The target is a nuclear transport factor 2 family protein from Mycobacterium sp. URHB0044. Its binding site spans helices, strands and loops, and combines hydrophobic patches with polar and acidic side chains.

Target sequence: MGTTGWTEMSIDQTVTDYFSAVENGDFDALDRIYDANVRIWHNFSGATQPRDVNIDTLRQVSEEGSLNYAVLERRIVGDRVIQRHNVHFTSRAGATVTMPAAIFITVDNGRITEIDEYVDGAQASNVLTRLR

The binder is a nanobody of 121 residues, with this starting sequence: QVQLQESGGGLVQAGGSLRLSCAASGRIYMPLRMGWYRQAPGKERELVATISFFGLTDYADSVRGRFTIARDNAKNTVYLQMNSLNPEDTAVYYCNADVKYVDRPGSYDYWGQGTQVTVSS

This is the structural model for those sequences.
């Protein structure tokens, strides 16, 4: 209980720092939080991204707008965080998209080693129906 | 071996409709942005519509309200629904995507071969 409590607090803080870094566009912090061999996968990406590709992608996204994460639920199971959240993207012109998502994050020694995220892009994928 | 394959062009009477599609294939990550441009004879290529992965759209003023862009992220495919066509819409329509390869660095601006749309009066 006590040892598990300390480990869970460290994992929770690592994941909290990760989302803060993404929201703030702090890519130096992301580089430190990611393990060198981190694997990042999203249901929409088609392939697993290594560290540098993922950071470059997030840098490109930050040039188009900002990300905000509204955490709905977080659970820690062993070395993993399981989280439900809403991803809010706000473009430079102020347009906002909200995508519900579930994310699995593996943490080892204060570094993220694995991310699997399932994003519900239904609103984004159905632009034809949204315009009516 | 990235390909942007357009389809759906053709000849249509004024007031009619066409749907263009463009599929991106290859060992690539999903493009963050896909879109359509067009070029009429003697004119420069111009933006028609873009759509981000997040579904945020941008339209040229000349097509707003008549054209609709959508994407199917599972298929890496972008669509352009063109309604209320008029002769000024006659052009070659080009698919465009900002492509990132899974096996090498960098992003690359890729263009399809183009599909002809001809609107008769």
């Amino acid at each position: 209980m006590g040892t598990t409590g300390w480990t869970e607090m460290s994992i929770d803080q690592t994941v909290t720092d990760y989302f803060s870094a993404v929201e703030n566009g702090d890519f130096d912090a992301l580089d430190r939080i990611y393990d060198a061999n981190v694997r990042i996968w999203h249901n929409f990406s088609g392939a697993t991204q290594p560290r540098d590709v993922n950071i470059d992608t997030l840098r490109q996204v930050s040039e188009e707008g900002s990300l905000n994460y509204a955490v709905l639920e977080r659970r820690i199971v062993g070395d993993r965080v399981i989280q439900r959240h809403n991803v809010h993207f706000t473009s430079r012109a102020g347009a906002t998209v909200t995508m519900p998502a579930a994310i699995f994050i593996t943490v080892d020694n204060g570094r993220i080693t694995e991310i699997d995220e399932y994003v519900d892009g239904a609103q984004a994928s159905n632009v034809l129906t949204r315009l009516r | 071996q990235v390909q942007l394959q357009e389809s759906g062009g053709g000849l249509v009477q004024a007031g009619g409709s066409l749907r263009l599609s463009c599929a991106a294939s290859g060992r690539i990550y999903m493009p963050l942005r896909m879109g359509w441009y067009r070029q009429a004879p003697g004119k420069e290529r111009e933006l028609v519509a873009t759509i981000s992965f997040f579904g945020l759209t941008d339209y040229a003023d000349s097509v707003r309200g008549r054209f609709t862009i959508a994407r199917d992220n599972a298929k890496n495919t972008v669509y352009l629904q063109m309604n209320s066509l008029n002769p000024e819409d006659t052009a070659v329509y080009y698919c465009n995507a900002d492509v990132k390869y899974v096996d090498r660095p960098g992003s690359y601006d890729y263009w399809g071969q183009g599909t002809q749309v001809t609107v008769s009066s």

All structures and binding changes described here come from computational prediction, not from laboratory measurement. Residues are numbered sequentially along each chain, without an antibody numbering scheme.

In the starting model, the binder's first complementarity-determining region (CDR1) runs from target F44 and Q49 to the helix bearing T57, Q60, V61 and E64. CDR2 covers target F89, V97 and M99, CDR3 reaches target D56 and Q60, and the framework rests against target L128 and L131.

## Variant 1: position 100

Next to the starting design, the variant with K to L at position 100 is predicted to bind the target better. This CDR3 lysine forms a salt bridge with target D56, whereas leucine lies against target T57 and Q60. Covering the helix with a nonpolar side chain may be worth more than the charge pair. The binder also shifts, and its Y29 leaves target A47, T48 and V53 to meet F44 and hydrogen bond with H42. The swap is carried forward.

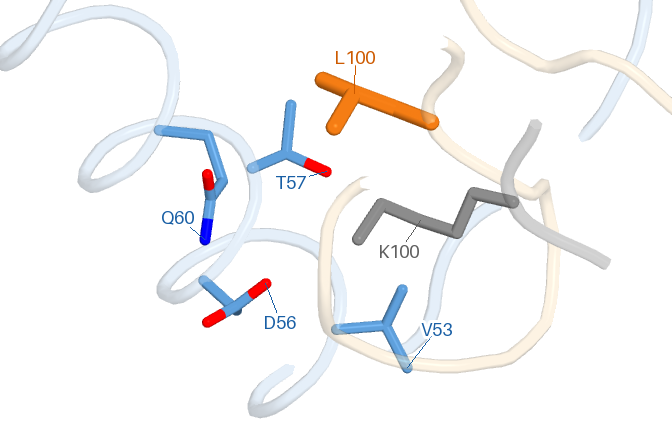
K to L at position 100, with the old side chain in gray, the new one in orange, and target V53, D56, T57 and Q60 in blue. Here and below, any dashes link polar atoms that lie close in one sampled model; a bond that most other predictions lack is treated as absent in the text.

## Variant 2: positions 56 and 105

With L to I at position 56 and P to L at position 105, the modelled grip on the target tightens. In CDR2, isoleucine keeps target F89 and A95 and adds S91 and V97, although binder F54 loses V97. In CDR3, leucine keeps target D56 and adds V53. Both swaps extend nonpolar contact, so neither can be credited alone. Both are kept.

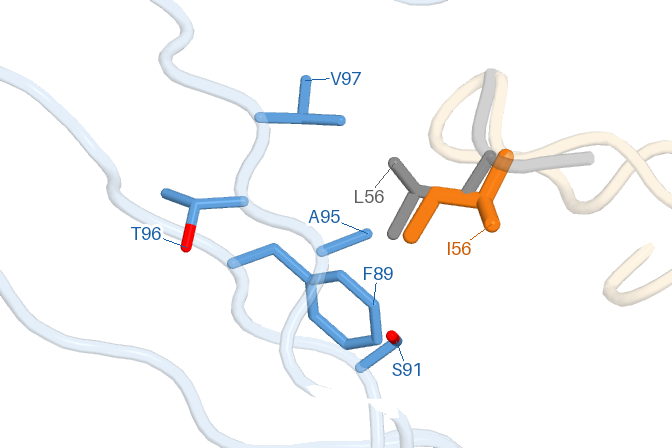
L to I at position 56, with target F89, S91, A95, T96 and V97.

## Variant 3: position 29

It seems that Y to R at position 29, placed in the best design so far, is highly unfavorable to predicted binding. The CDR1 tyrosine hydrogen bonds to target H42 and nestles among F44, S45, Q49 and T57. Arginine only grazes F44 and S45, the binder moves, and CDR3 loses its contacts with target A47 and Q49. A long, charged side chain probably fits this niche poorly. Tyrosine is retained.

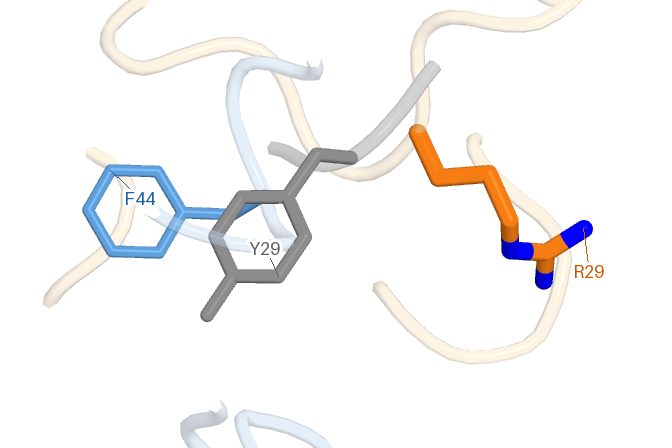
Y to R at position 29 beside target F44, with the previous binder superimposed on the new pose.

## Variant 4: position 107

Consider S to M at position 107. It leaves predicted binding about the same. Serine and methionine alike only brush target Q60 from CDR3. A backbone hydrogen bond between binder R71 and target N126 disappears without evident cost. The best design so far is unchanged.

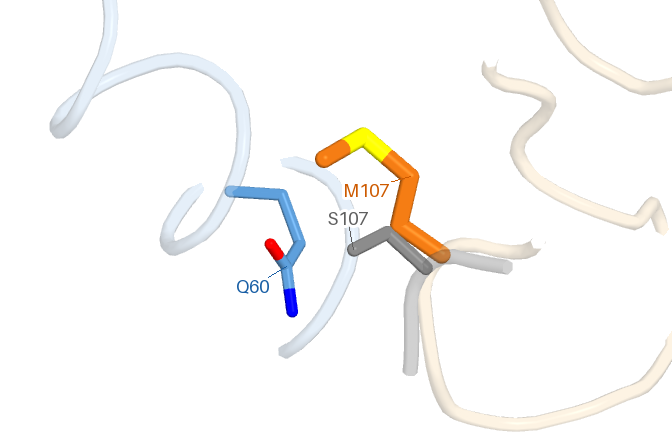
S to M at position 107, with target Q60.

## Variant 5: position 54

Compared with the best design so far, the variant with F to V at position 54 is expected to bind far worse. The CDR2 phenylalanine sits against target V61, F89 and M99, a hydrophobic patch that valine is probably too short to span. The variant cannot be placed reliably on the target, so its contacts are unknown, and it is set aside.

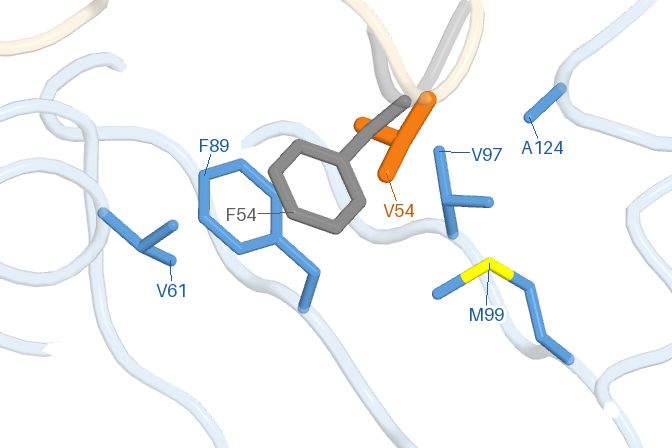
F to V at position 54, overlaid on the earlier pose, with target V61, F89, V97, M99 and A124.

## Variant 6: position 55

With G to E at position 55, the computed grip loosens. The CDR2 glycine scarcely meets target A124, while glutamate rests on it and hydrogen bonds to its backbone. The bond between binder R71 and target N126 is lost, but variant 4 tolerates that loss, so the contacts do not fully explain the result. Glycine stays.

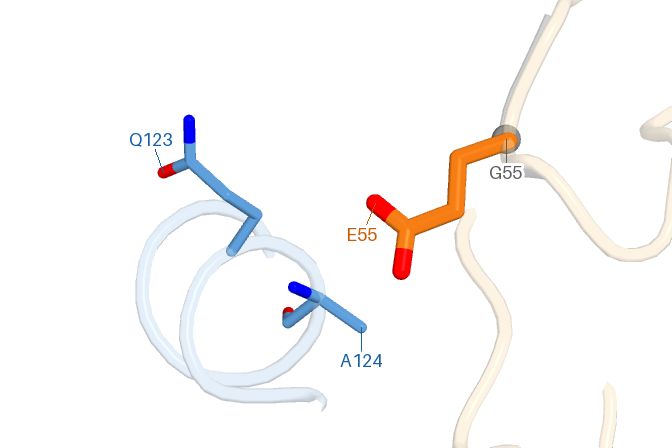
G to E at position 55, with target Q123 and A124.

## Variant 7: positions 29 and 107

Together, Y to R at position 29 and S to M at position 107 appear highly unfavorable to modelled binding. No dependable arrangement of the complex emerges. Given the single swaps in variants 3 and 4, the likely cause is the arginine, which removes the tyrosine's contacts around target H42. The pair is not adopted.

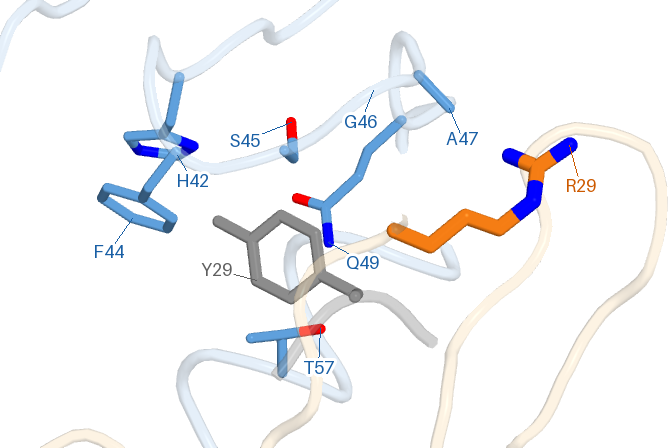
Y to R at position 29, with target H42, F44, S45, Q49 and T57 among the residues drawn.

## Variant 8: position 55

Take G to M at position 55. It hurts predicted binding. Methionine makes fuller contact with target A124 than glycine does, and binder R71 again loses its bond to target N126. Since methionine is neutral, charge alone cannot account for the setbacks at this position. The swap is dropped.

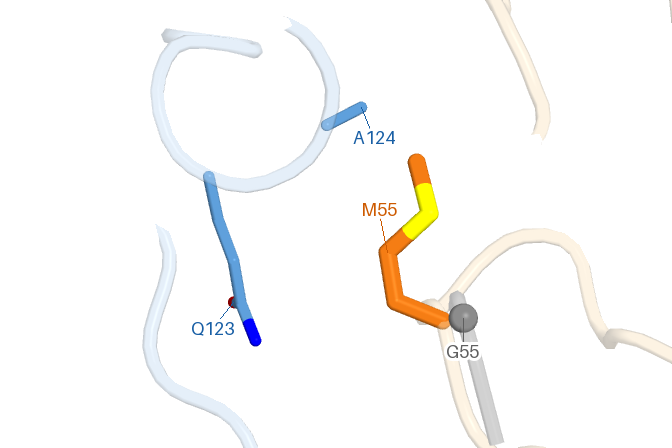
G to M at position 55, with target Q123 and A124.

## Variant 9: position 53

Next to the best design so far, the variant with F to V at position 53 is predicted to bind far worse. This CDR2 phenylalanine leans on target F44, while valine meets E64 and F89 instead. Binder A70 gains target L131, and binder M30 loses target V61. The new contacts apparently cannot replace the pairing of aromatic rings, and phenylalanine is kept.

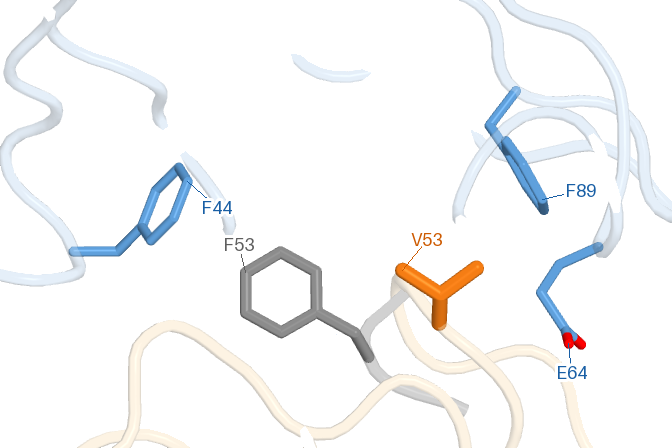
F to V at position 53, with target F44, E64 and F89.

## Variant 10: positions 29, 101 and 107

With Y to R at position 29, Y to L at position 101 and S to M at position 107, the predicted grip loosens greatly. Binder Y101 had hydrogen bonded to target Q49 through its backbone, as leucine could in principle, but the new complex is too uncertain to tell. Arginine at position 29 is very damaging by itself, so the effect at position 101 remains unresolved. The variant is discarded.

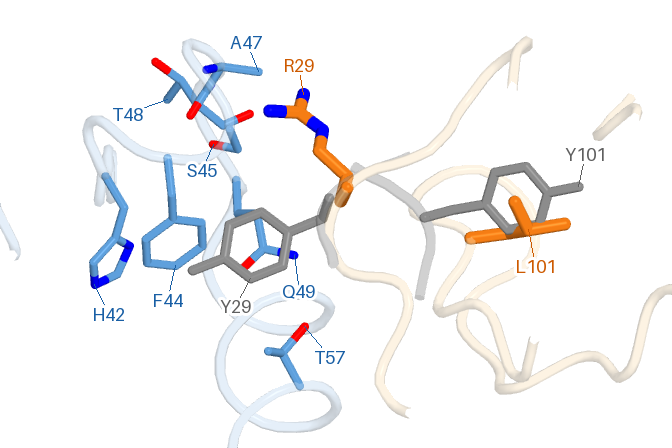
Y to R at position 29 and Y to L at position 101, overlaid on the earlier pose, with target residues including H42, F44, A47 and Q49.

## Variant 11: positions 54 and 100

The combination of F to L at position 54 and L to D at position 100 seems strongly unfavorable to computed binding. The model finds no trustworthy placement. Leucine removes the ring that meets target V61, F89 and M99, while aspartate replaces the nonpolar contact with target T57 and Q60 and may be repelled by nearby D56. Either swap could be responsible, and neither is kept.

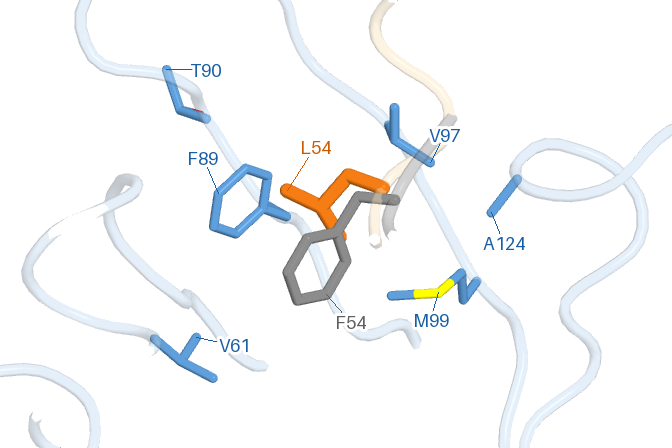
F to L at position 54, overlaid on the earlier pose, with target residues including V61, F89 and M99.

## Variant 12: position 104

Consider R to W at position 104. It severely hurts predicted binding. The CDR3 arginine only skims target V53, yet with tryptophan the binder's position becomes uncertain. The contacts do not explain this, although a positive charge might be useful near the acidic target helix. Arginine remains.

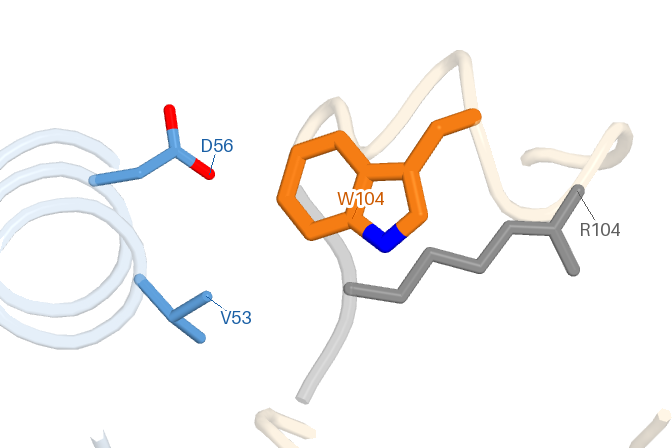
R to W at position 104, overlaid on the earlier pose, with target V53 and D56.

## Variant 13: position 55

Relative to the best design so far, the variant with G to L at position 55 is expected to bind worse. Leucine lies against target Q123 and A124, and binder F54 gains target L67. However, binder M30 parts from target V61, and binder R71 from target N126. Accommodating leucine may disturb the surrounding fit, and the swap is not retained.

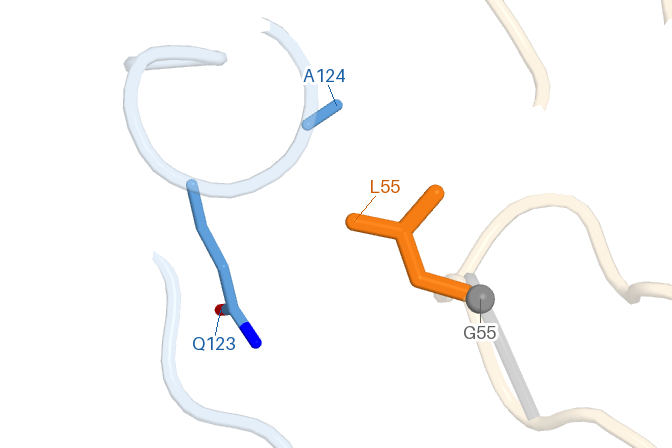
G to L at position 55, with target Q123 and A124.

## Variant 14: positions 31, 51 and 107

With P to V at position 31, I to V at position 51 and S to M at position 107, the modelled grip tightens. Positions 31 in CDR1 and 51 in CDR2 make no consistent target contact before or after. Methionine now settles against target Q60, which serine only brushes, while binder M30, R71 and L100 lose target V61, N126 and T57, respectively. Because the methionine alone is neutral in variant 4, one or both valines probably contribute, perhaps by adjusting loop shape. All three swaps are carried forward.

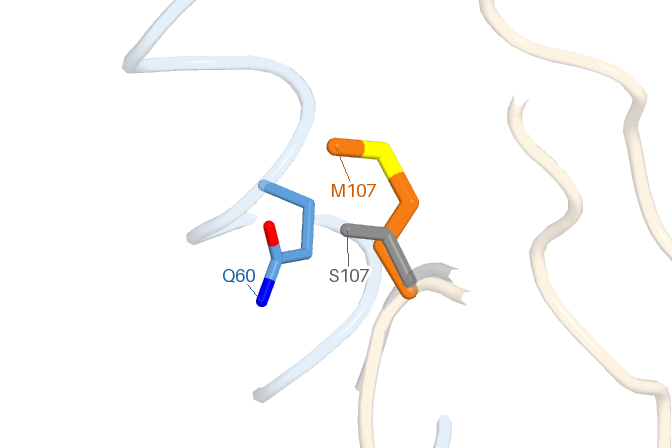
S to M at position 107, beside target Q60.

## Variant 15: position 29

It seems that Y to Q at position 29, placed in the best design so far, is favorable to predicted binding. Glutamine gives up the ring's contacts with target F44 and T57, but keeps Q49 and the hydrogen bond to H42, and adds a hydrogen bond to S45. Binder M30 also regains target V61. Taken with the arginine result, this suggests that the niche prefers neutral, well-placed hydrogen bonding groups and does not need a ring. The swap is kept.

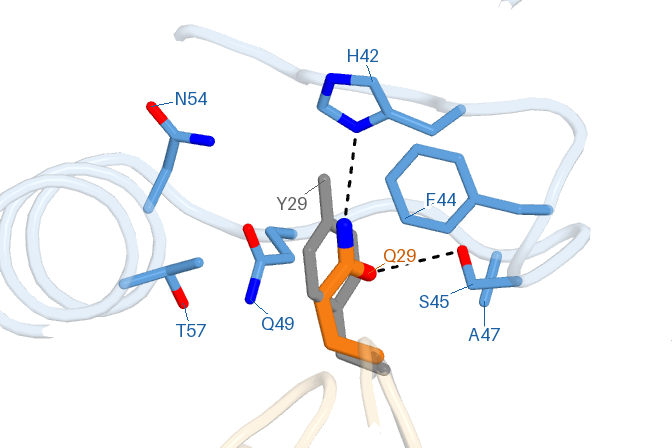
Y to Q at position 29, with target residues including H42, F44, S45 and Q49.

## Variant 16: position 53

Take F to L at position 53. It greatly weakens predicted binding. Leucine loses target F44 and finds no stable partner. Binder Q29 loses its hydrogen bonds and binder M30 leaves target V61, although binder L32 and I56 gain target Q60 and S91, respectively. As with valine, hydrophobicity alone seems insufficient, and the ring may also help to position CDR1. Phenylalanine stays.

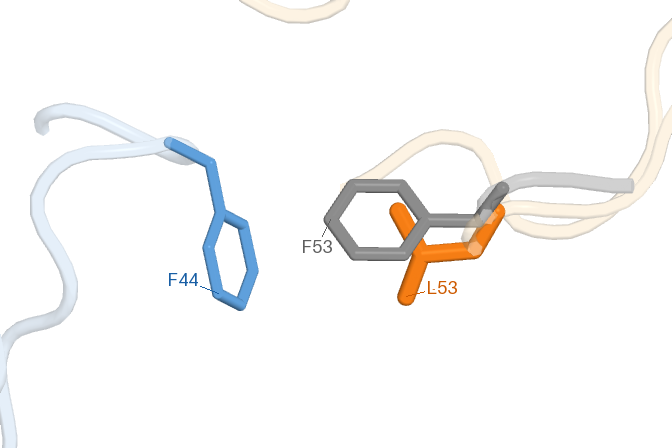
F to L at position 53, with target F44.

## Variant 17: positions 100 and 105

Next to the best design so far, the variant with L to F at position 100 and L to N at position 105 is computed to bind worse. Phenylalanine keeps target T57 and Q60 and adds V61, and binder F53 gains target M99. Asparagine keeps target D56 but loses V53. The cost could come from that lost hydrophobic contact or from crowding by the larger ring. Neither swap is adopted.

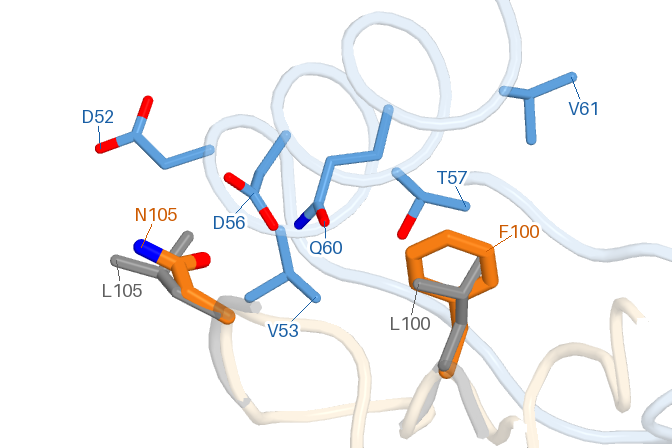
L to F at position 100 and L to N at position 105, with target D52, V53, D56, T57, Q60 and V61.

## Variant 18: position 55

With G to F at position 55, the predicted grip neither tightens nor loosens appreciably. Where glycine hardly reaches target A124, the ring spreads over M99, G121, Q123 and A124, and binder I56 gains target S91. This broader contact may offset a cost of replacing glycine, though the background differs from that of the earlier swaps here. Glycine is retained.

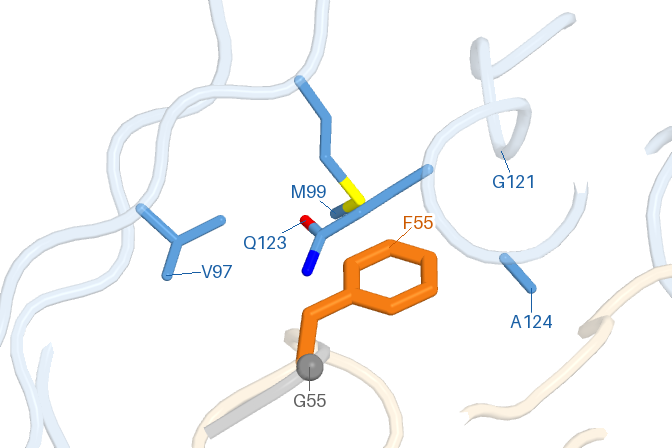
G to F at position 55, with target V97, M99, G121, Q123 and A124.

## The resulting design

The best design overall is variant 15, which is predicted to bind far better than the start and has a confidently modelled interface. It carries Y to Q at position 29, P to V at position 31, I to V at position 51, L to I at position 56, K to L at position 100, P to L at position 105 and S to M at position 107.

Final sequence: QVQLQESGGGLVQAGGSLRLSCAASGRIQMVLRMGWYRQAPGKERELVATVSFFGITDYADSVRGRFTIARDNAKNTVYLQMNSLNPEDTAVYYCNADVLYVDRLGMYDYWGQGTQVTVSS

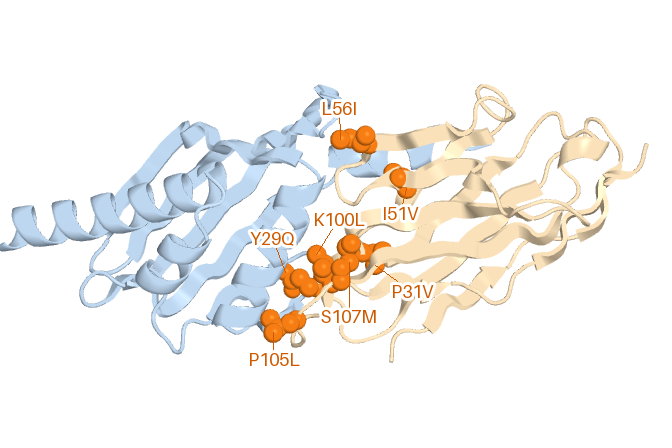
The whole final complex, with the target in pale blue, the binder in pale orange and the side chains that differ from the start as orange spheres.

## What the target wants from a binder

The predictions favor an aromatic core in CDR2, with binder F53 against target F44 and binder F54 against target V61, F89 and M99. Beside them, binder I56 covers target F89, A95 and V97. In CDR1, they favor a neutral hydrogen bonding side chain at position 29, with glutamine the best of those tried, while binder R33 pairs with target E64.

Along the target helix from V53 to Q60, the favored design presents aliphatic side chains at binder positions 100, 105 and 107, although only the leucine at position 100 shows a benefit in isolation. The framework adds contacts with target V127, L128 and L131, whose importance is untested.

The predictions argue against smaller aliphatic residues in place of binder F53 or F54, arginine at position 29 and tryptophan at position 104. At binder position 55, glutamate, methionine and leucine fare worse than glycine and phenylalanine only matches it, so added contact does not by itself improve predicted binding.